Student: A glutamate stands out on this target, an acidic loop residue beside a largely greasy strand surface. The target is a glycosyl hydrolase family protein from Micrococcales, and the binder is a nanobody, numbered sequentially along its chain. Here are the two starting sequences.
Target: MAPHRGWTPREGVVEATVSACPDPGFLTAVWLVGVEDASPDDSGEITVAELFGDRVGPAASTVRCGVKAVNDPRLVTDLADVDLPVDATRPHRYAAAWGEEGVGLYVDGRLVHAVGQTLRYPLQLLVDLFELPGLDGDAGPRDPAAYPRTARVHEVRAWRSPPRPSLPG
Starting binder: QVQLVESGGGLVRPGGSLRLSCAASGSSVSKFLMGWYRQAPGKQRELVARINVFGKTEYADSVKGRFTISRDNAKNAVYLQMNSLKPEDTAVYYCNAGPELYPDDQYWGQGTQVTVSS

In silico complex, binder last:
């Protein structure tokens, strides 16, 4: 285990611009996970976006987002599946803002889910492409050209405080 | 696109009360950092009260204990209960909707006049 972690804020905003993998057997995930250095209870997660390959497409896509308690007894898992009229296989911005008041989950700058609990320990950002056994629903051969097994990360941004609305000039 | 329409302003004597309403259309008020701002003649627009998506409220020091912001998601509306009004509360009051994430994504109403005078 490395003796130091990279950027592990206790509050802030993260935003990832990603194109989801369209393969039905794969999950594109952007998430924050507790750094358990002080306590194994610091295991909670913010799901910034989970994009299942069988639930993304040109007319609409489902974004799963929210908070997972995992082993943190102070949290209650609160995940939402949000149907949006966007093609998640194209670039879209997925963000979480978390602080004392709670966790906000955003797609392209619009709030899509709000969780009235927060995580008060260091978190680290992960972006992953998972192969999930049995996710695709069909066991037959697939044309790899019809279902590319890639997701793309176009940009990641992070800051320590959410921006405030400005006054009109 | 969100539209905001304020109502409930008027002329009131010092010590009186008014309740401002902000009706929203085009999107739900539950998705925004909602606020009331005011602008007196010759002054800059200033924050009066705001309520975030989690229900936490903030108030300008000059109105704490006298004003209460609230949100009714079923009616898609935000309110400002103004008690113990003072002449210095005279201003045009504006409703604001903005996402907490990016400050340039804001919507404003046209305002409602509040005049506190003997």
């Amino acid at each position: 285990m490395a003796p130091h972690r990279g950027w592990t804020p206790r509050e802030g905003v993260v935003e990832a611009t990603v194109s989801a993998c369209p393969d039905p057997g794969f999950l594109t995930a952007v998430w924050l996970v507790g750094v358990e250095d002080a306590s194994p209870d610091d295991s909670g997660e913010i799901t910034v976006a989970e994009l299942f390959g069988d639930r993304v497409g040109p007319a609409a896509s489902t974004v799963r987002c929210g908070v997972k308690a995992v082993n943190d007894p102070r949290l209650v898992t609160d995940l939402a599946d949000v149907d949006l009229p966007v093609d998640a296989t194209r670039p879209h911005r997925y963000a979480a803002a978390w602080g004392e008041e709670g966790v906000g989950l955003y797609v392209d700058g619009r709030l899509v889910h709000a969780v009235g609990q927060t995580l008060r320990y260091p978190l680290q950002l992960l972006v992953d492409l998972f192969e999930l056994p049995g996710l695709d629903g069909d066991a037959g051969p697939r044309d790899p050209a019809a279902y590319p097994r890639t997701a793309r990360v176009h940009e990641v941004r992070a800051w320590r405080s959410p921006p405030r609305p400005s006054l009109p000039g | 696109q969100v539209q905001l329409v304020e109502s409930g302003g008027g002329l009131v004597r010092p010590g009186g009360s008014l309740r401002l309403s902000c009706a929203a259309s085009g999107s739900s008020v539950s998705k925004f950092l909602m606020g009331w701002y005011r602008q007196a003649p010759g002054k800059q627009r200033e924050l009066v009260a705001r309520i975030n998506v989690f229900g936490k409220t903030e108030y300008a020091d000059s109105v704490k204990g006298r004003f209460t912001i609230s949100r009714d998601n079923a009616k898609n509306a935000v309110y400002l209960q103004m008690n113990s009004l003072k002449p210095e509360d005279t201003a045009v009051y504006y409703c604001n909707a903005g996402p907490e994430l990016y400050p340039d994504d804001q919507y404003w109403g046209q305002g409602t006049q509040v005049t506190v005078s003997s």
That glutamate is the target's Glu101. What holds it at the start?

Tutor: Everything here, structures and outcomes alike, is computed; nothing was measured in an assay. In the starting model, the binder's Lys56, in CDR2, forms a salt bridge with Glu101, and its neighbour Phe54 lies against the same loop. In CDR3, Leu101 and Tyr102 reach the target's Trp159, while Asp105 pairs with the target's Arg110. This is the first working design.

Student: Take p.Pro103Gly, in CDR3. Does this candidate bind more or less avidly than the working design?

Tutor: More avidly, by prediction, so Gly103 is carried forward. Pro103 rested against the target's Pro163, Arg164 and Pro165; Gly103 only grazes Gly109. The binder shifts, and Tyr102 gains Val13, Ala95 and Tyr106 while Leu101 gives up Val13 and Tyr106. Perhaps glycine's small size lets the loop settle differently.

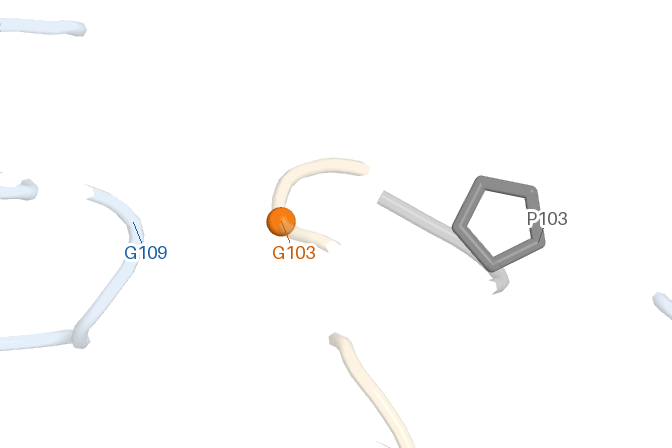
Close-up of p.Pro103Gly near target Gly109, with the old side chain gray, the new one orange and the target's residues blue, the old binder laid onto the new pose. Throughout, dashed lines are the polar contacts of just the one model drawn; the text counts only contacts that most of the models share.

Student: Now p.Tyr102His, p.Gly103Met and p.Asp105Asn together, all in CDR3. Where does this candidate rank?

Tutor: Far below the working design, by prediction. Tyr102 had touched Val13, Glu15, Ala95, Tyr106 and Trp159, with hydrogen bonds to Glu15 and Arg93, and Asp105 had paired with Arg110. The model cannot place the variant reliably, so there are no new contacts to read. Asparagine lacks the charge for that salt bridge, which may contribute, but three edits share the blame.

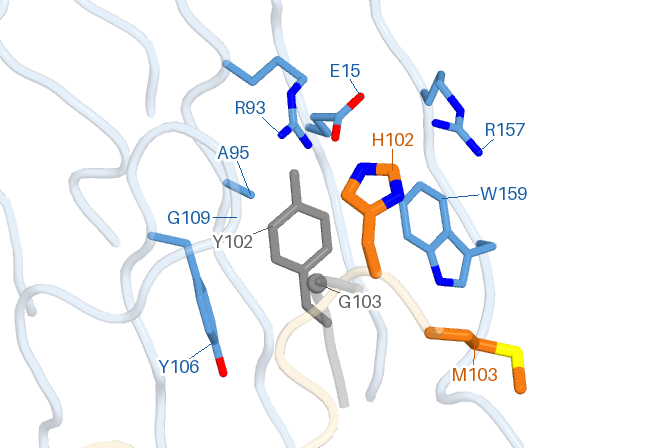
Close-up of p.Tyr102His and p.Gly103Met, laid onto the earlier design's pose, with target Glu15, Arg93, Ala95, Tyr106, Gly109, Arg157 and Trp159.

Student: Consider p.Gly103Asp alone. Would swapping it in improve the hit?

Tutor: No, the prediction is a large setback. Gly103 merely brushes the target's Gly109, and no dependable placement emerges for Asp103. The lost contact is too small to explain the fall; the added charge and bulk may be unwelcome in this part of the loop.

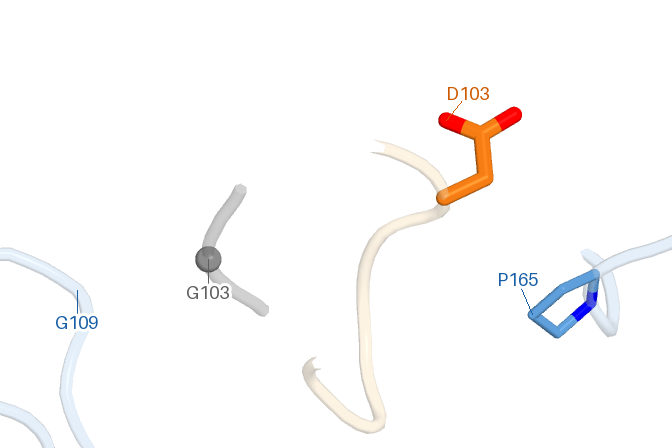
Close-up of p.Gly103Asp, laid onto the earlier design's pose, with target Gly109 and Pro165.

Student: Next, p.Leu33Pro in CDR1 with p.Gly103Ala and p.Asp105Ser in CDR3. Is predicted binding increased, decreased or unchanged?

Tutor: Decreased, and by a lot. Leu33 had lain against the target's Pro165, and Asp105 had held Arg110. The variant's pose is too uncertain to interpret. Serine is uncharged and cannot keep the salt bridge, a possible factor, but the trio doesn't show which edit matters most.

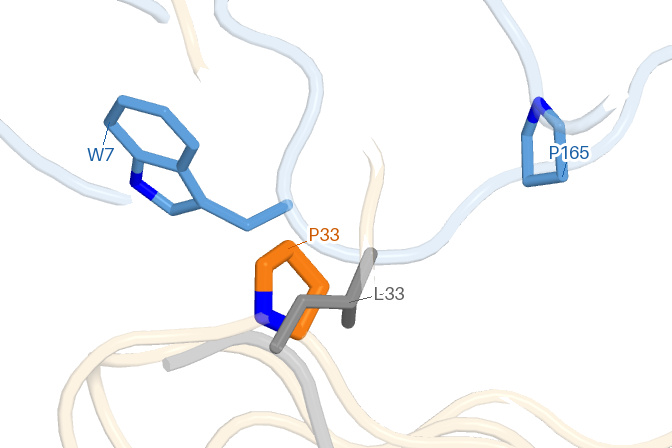
Close-up of p.Leu33Pro with target Trp7 and Pro165.

Student: And p.Lys31Val in CDR1, p.Phe54Ile in CDR2 and p.Asp105Glu in CDR3? Is this candidate the better binder?

Tutor: No, it is predicted far worse. Lys31 had touched the target's Leu111, and Phe54 had covered Glu101, Gly102, Val103, Val115 and Gly116. Again the new arrangement can't be trusted. Glutamate keeps the negative charge at 105, so charge loss isn't the explanation there; losing the aromatic ring at 54 may matter, though nothing isolates it.

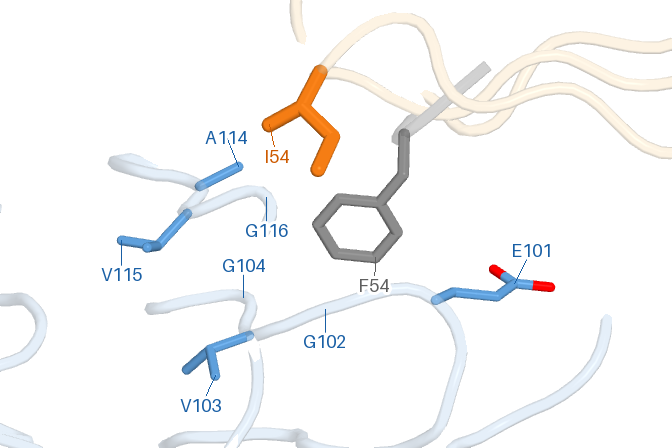
Close-up of p.Phe54Ile with target Glu101, Gly102, Val103, Gly104, Ala114, Val115 and Gly116.

Student: Try p.Pro99Ala, early in CDR3. More avid, less, or equal?

Tutor: Equally avid, as far as the prediction can tell, so Pro99 stays. It has no lasting contact with the target, and Ala99 only skims Pro165. With so little touching before or after, a level result is unsurprising.

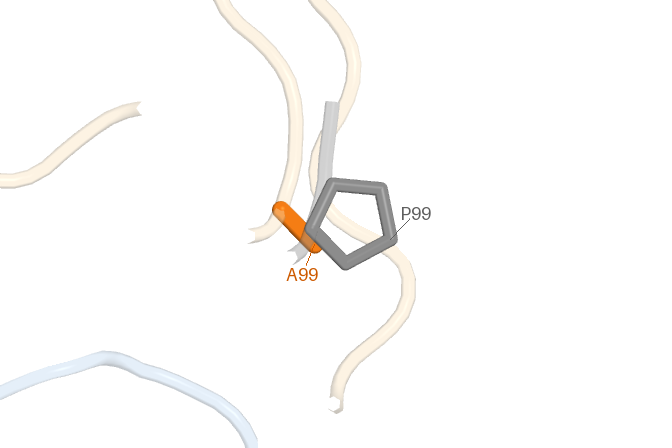
Close-up of p.Pro99Ala, with no target residue close enough to be drawn.

Student: Here is p.Leu33Lys in CDR1 with p.Lys56Asn and p.Glu58Met in or beside CDR2. How does it rank?

Tutor: Below the working design, by prediction. Lys33 loses the contact with Pro165. Asn56 still lies against Glu101 but, being uncharged, cannot keep the salt bridge, a likely part of the cost. Met58 drops Glu58's faint touch on Arg164. The binder's Asn52 gains a hydrogen bond to Glu101, and Arg50 moves away from the like-charged Arg164, yet neither rescues the trio.

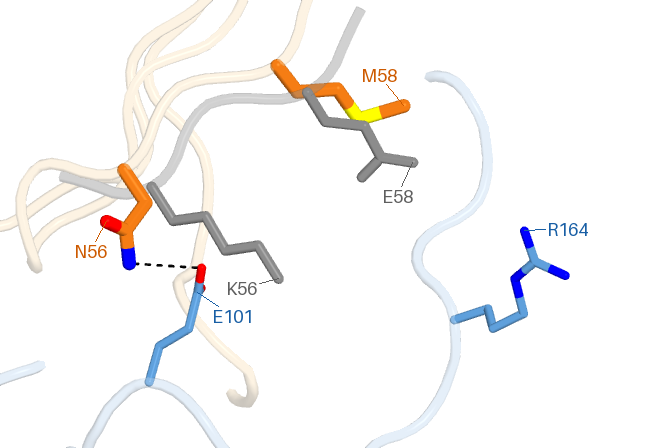
Close-up of p.Lys56Asn and p.Glu58Met with target Glu101 and Arg164.

Student: What about p.Tyr102His by itself? Improvement, setback or lateral change?

Tutor: A large setback, by prediction. Tyr102 still has its broad contacts with Val13, Glu15, Ala95, Tyr106 and Trp159 and its hydrogen bonds to Glu15 and Arg93. With His102 the model again finds no reliable placement. Histidine's smaller, more polar ring may cover this surface poorly. So this edit alone is enough to spoil the earlier trio.

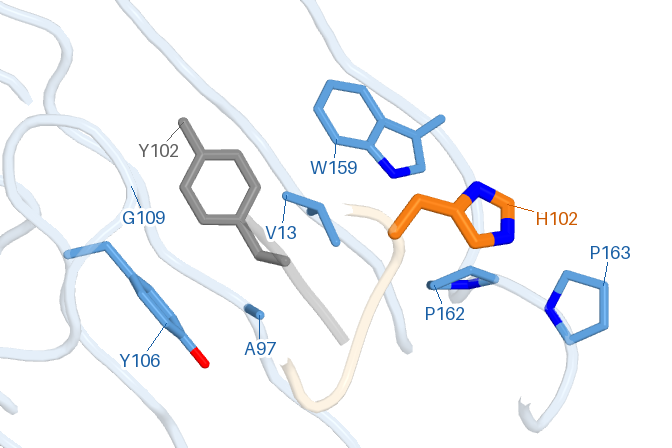
Close-up of p.Tyr102His, laid onto the earlier design's pose, with target Val13, Ala97, Tyr106, Gly109, Trp159, Pro162 and Pro163.

Student: Now p.Arg50Leu and p.Phe54Met in CDR2, plus p.Tyr102Arg in CDR3. What is the effect on binding?

Tutor: Decreased, with a large predicted drop. Arg50 sat near the target's like-charged Arg164, so removing its charge might look attractive. But Phe54's cover over the Glu101 loop and Tyr102's contacts are altered too, and the resulting pose is unreliable. Arg102 would bring positive charge towards Arg93, a plausible problem, though the edits cannot be separated.

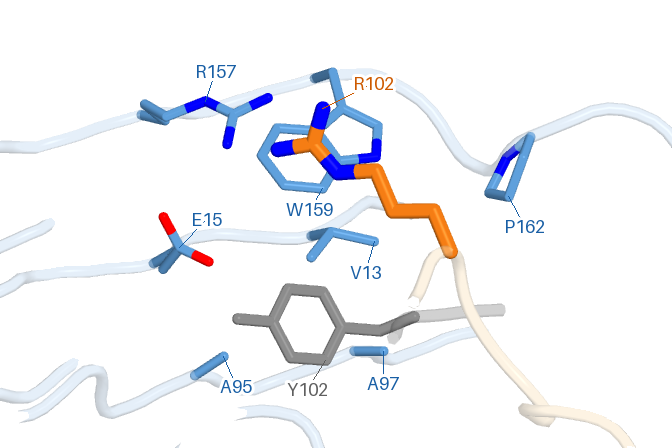
Close-up of p.Tyr102Arg, laid onto the earlier design's pose, with target Val13, Glu15, Ala95, Ala97, Arg157, Trp159 and Pro162.

Student: Consider p.Gly98Asp, p.Pro99Ala and p.Glu100Ser, side by side at the start of CDR3. Better binder or not?

Tutor: Yes, predicted better, and all three are carried forward. Asp98 grazes His4, Ala99 makes a backbone-to-backbone hydrogen bond with Leu111, and Ser100 lightly touches Tyr106, as Glu100 did, and Gly109. The pose shifts: Leu101 gains Val13, Tyr106 and a backbone-to-backbone hydrogen bond with Gly109, while Lys31 loses Leu111, Tyr102 loses Val13, and Arg50 leaves Arg164. The richer backbone bonding may help. Since p.Pro99Ala alone was level, the credit belongs to the set.

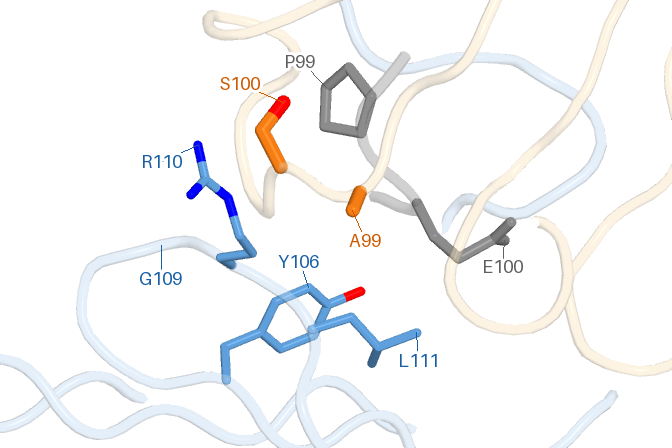
Close-up of p.Pro99Ala and p.Glu100Ser with target Tyr106, Gly109, Arg110 and Leu111.

Student: Then p.Val53Ala, in CDR2. More or less avid than the working design?

Tutor: Less avid, by prediction. Val53 lies against the target's Ala114; Ala53 has no lasting contact, and Phe54 loses Gly102. Asp98 gains a salt bridge with Arg164, but that doesn't compensate. Alanine's smaller side chain probably offers too little greasy surface.

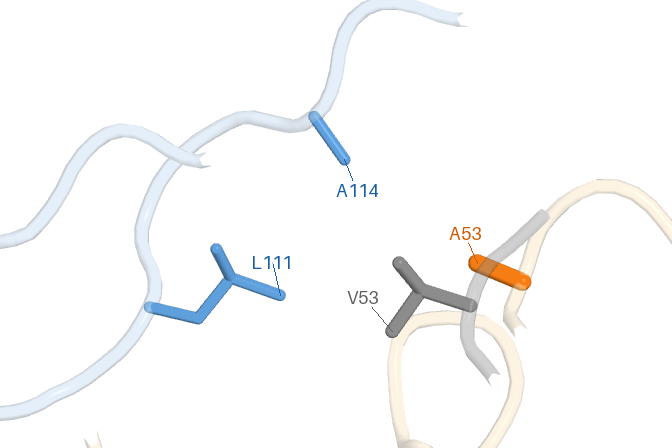
Close-up of p.Val53Ala with target Leu111 and Ala114.

Student: Try p.Arg50Thr, also in CDR2. Above, below or level?

Tutor: Level, by prediction, so Arg50 stays. Arg50 now only grazes His4, and Thr50 only grazes Gly6. One faint touch replaces another, which suggests that the arginine's charge does little here.

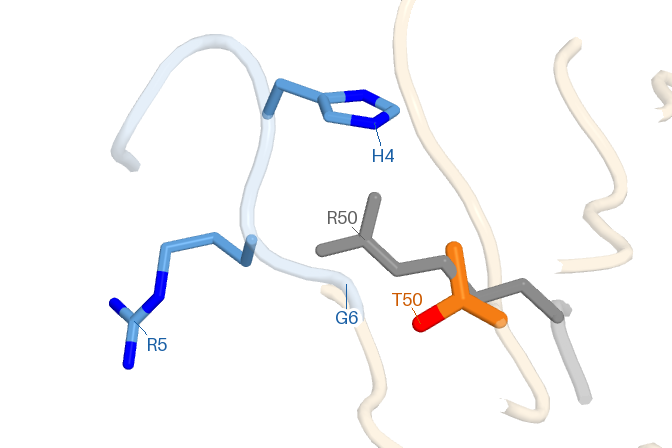
Close-up of p.Arg50Thr with target His4, Arg5 and Gly6.

Student: Next, p.Lys31Leu in CDR1 with p.Asn52Ser in CDR2. Would this candidate improve the hit?

Tutor: Yes, an improvement by prediction, and both edits are carried forward. Lys31 had only skimmed Leu111, whereas Leu31 nestles against Leu111, Val112 and His113. Ser52 keeps the hydrogen bond to Glu101 that Asn52 made. A greasy side chain plausibly suits that strand better than a charged one, although the two edits were not tested apart.

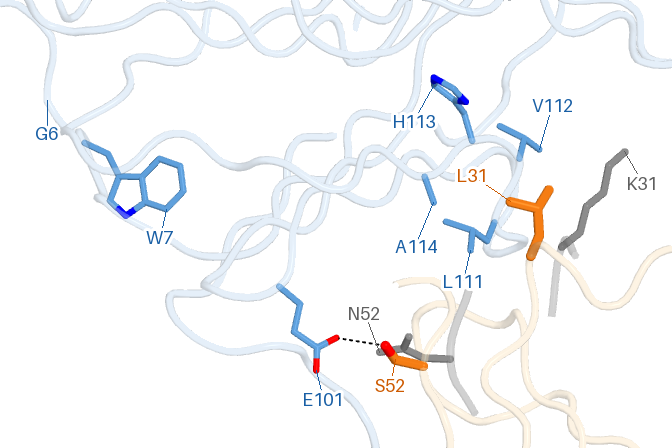
Close-up of p.Lys31Leu and p.Asn52Ser with target Gly6, Trp7, Glu101, Leu111, Val112, His113 and Ala114.

Student: And p.Phe32Tyr, in CDR1? Increased, decreased or unchanged?

Tutor: Unchanged, by prediction, so Phe32 stays. Phe32 brushes the target's Arg110, and Tyr32 forms a hydrogen bond to it. The contacts alone don't show why this extra bond brings no gain.

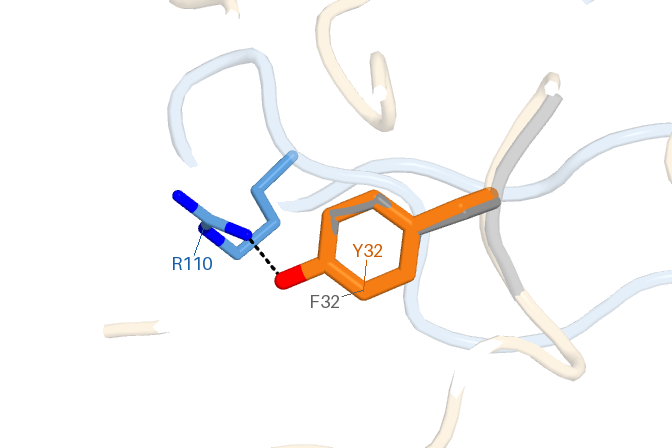
Close-up of p.Phe32Tyr with target Arg110.

Student: Now p.Arg50Leu in CDR2 with p.Leu101Gln in CDR3. Is it the better binder?

Tutor: No, it is predicted far worse. Arg50 has no steady contact, but Leu101 lies against Val13, Tyr106 and Gly109 and bonds to Gly109 through its backbone. The variant cannot be placed with confidence. Polar glutamine may suit this greasy spot poorly, but the pair leaves that unproven.

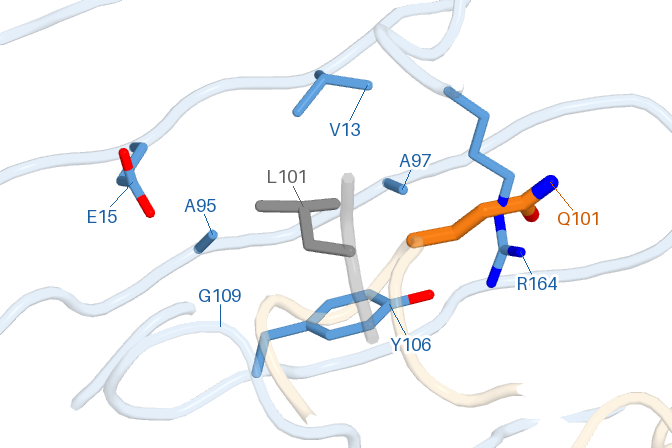
Close-up of p.Leu101Gln, laid onto the earlier design's pose, with target Val13, Glu15, Ala95, Ala97, Tyr106, Gly109 and Arg164.

Student: What of p.Val29Phe, in CDR1? More avid, less, or equal?

Tutor: Equally avid, by prediction, so Val29 stays. Neither side chain keeps a contact with the target, so the added bulk gains nothing directly. Val53 loses its contact with Leu111, at no visible cost.

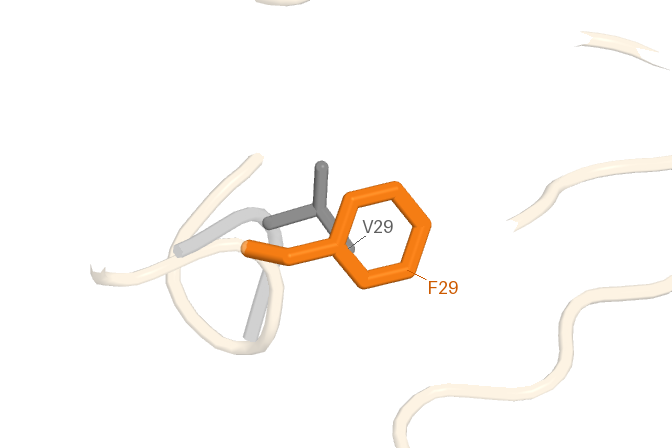
Close-up of p.Val29Phe, with no target residue close enough to be drawn.

Student: Consider p.Gly103Leu with p.Gln106Arg, both in CDR3. Where does it rank?

Tutor: Far below the working design, by prediction. Leu103 grazes Arg164, Pro165 and Ser166 where Gly103 touched only Pro165, and Arg106 skims Pro165 where Gln106 had no steady contact. Tyr102 loses Pro163. These modest changes don't explain so large a fall, nor say which edit causes it.

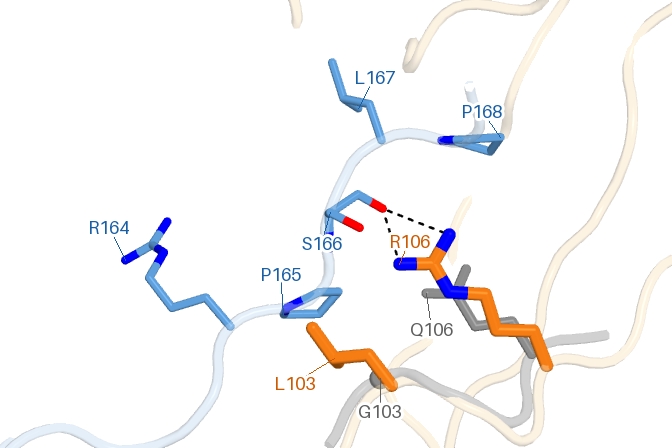
Close-up of p.Gly103Leu and p.Gln106Arg with target Arg164, Pro165, Ser166, Leu167 and Pro168.

Student: And p.Tyr102Glu, in CDR3? Improvement, setback or lateral change?

Tutor: A lateral change, by prediction, so Tyr102 stays. Tyr102 hydrogen-bonds to Glu15 and lies against Glu15, Trp159 and Pro163. Glu102 instead forms a salt bridge with Arg157, and Leu101 gains Trp159, while Arg50 comes close to the like-charged Arg164. The opposite-charge pairing may offset the lost aromatic contact.

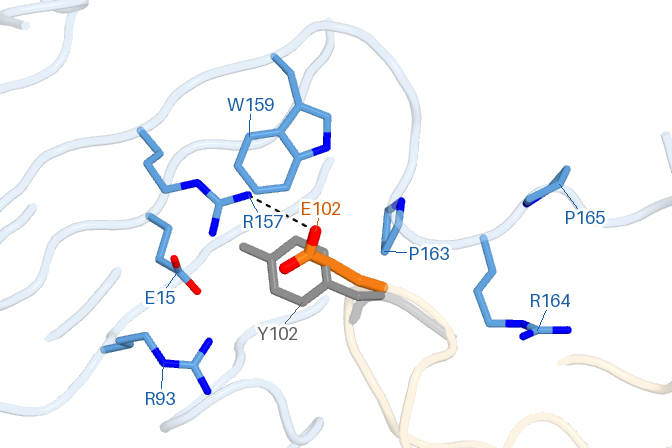
Close-up of p.Tyr102Glu with target Glu15, Arg93, Arg157, Trp159, Pro163, Arg164 and Pro165.

Student: Which design stands at the end?

Tutor: The one carrying p.Lys31Leu, p.Asn52Ser, p.Gly98Asp, p.Pro99Ala, p.Glu100Ser and p.Pro103Gly, predicted to bind far better than the start.
Final binder: QVQLVESGGGLVRPGGSLRLSCAASGSSVSLFLMGWYRQAPGKQRELVARISVFGKTEYADSVKGRFTISRDNAKNAVYLQMNSLKPEDTAVYYCNADASLYGDDQYWGQGTQVTVSS

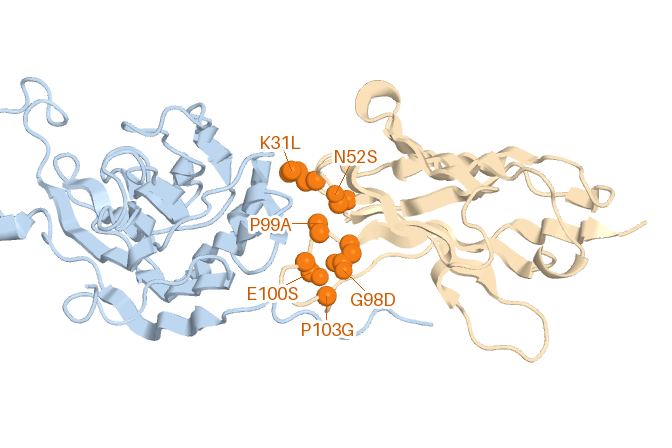
The whole final complex, target pale blue and binder pale orange, with the side chains that differ from the start as orange spheres.

Student: So what does this target want from a binder?

Tutor: The predictions favor greasy side chains against the strand around Leu111: leucine at 31, though tested only alongside Ser52, and valine rather than alanine at 53. Around Glu101 they favor Phe54's aromatic cover, a hydrogen bond from 52, and lysine at 56, whose replacement was tested only within a losing trio. In CDR3, Leu101 fills the greasy spot by Val13 and Tyr106, and Asp105 pairs with Arg110; their replacements failed only in combinations, so their importance is likely, not shown. At 102, tyrosine serves well and glutamate matches it in the later design, but histidine is best avoided. At 103, glycine is favored over proline, and aspartate is a clear hazard; alanine, methionine and leucine appeared only in failing combinations. Asp98, Ala99 and Ser100 are best kept as a set. Positions 29, 32 and 50 look tolerant of the single edits tried, so effort is better spent elsewhere.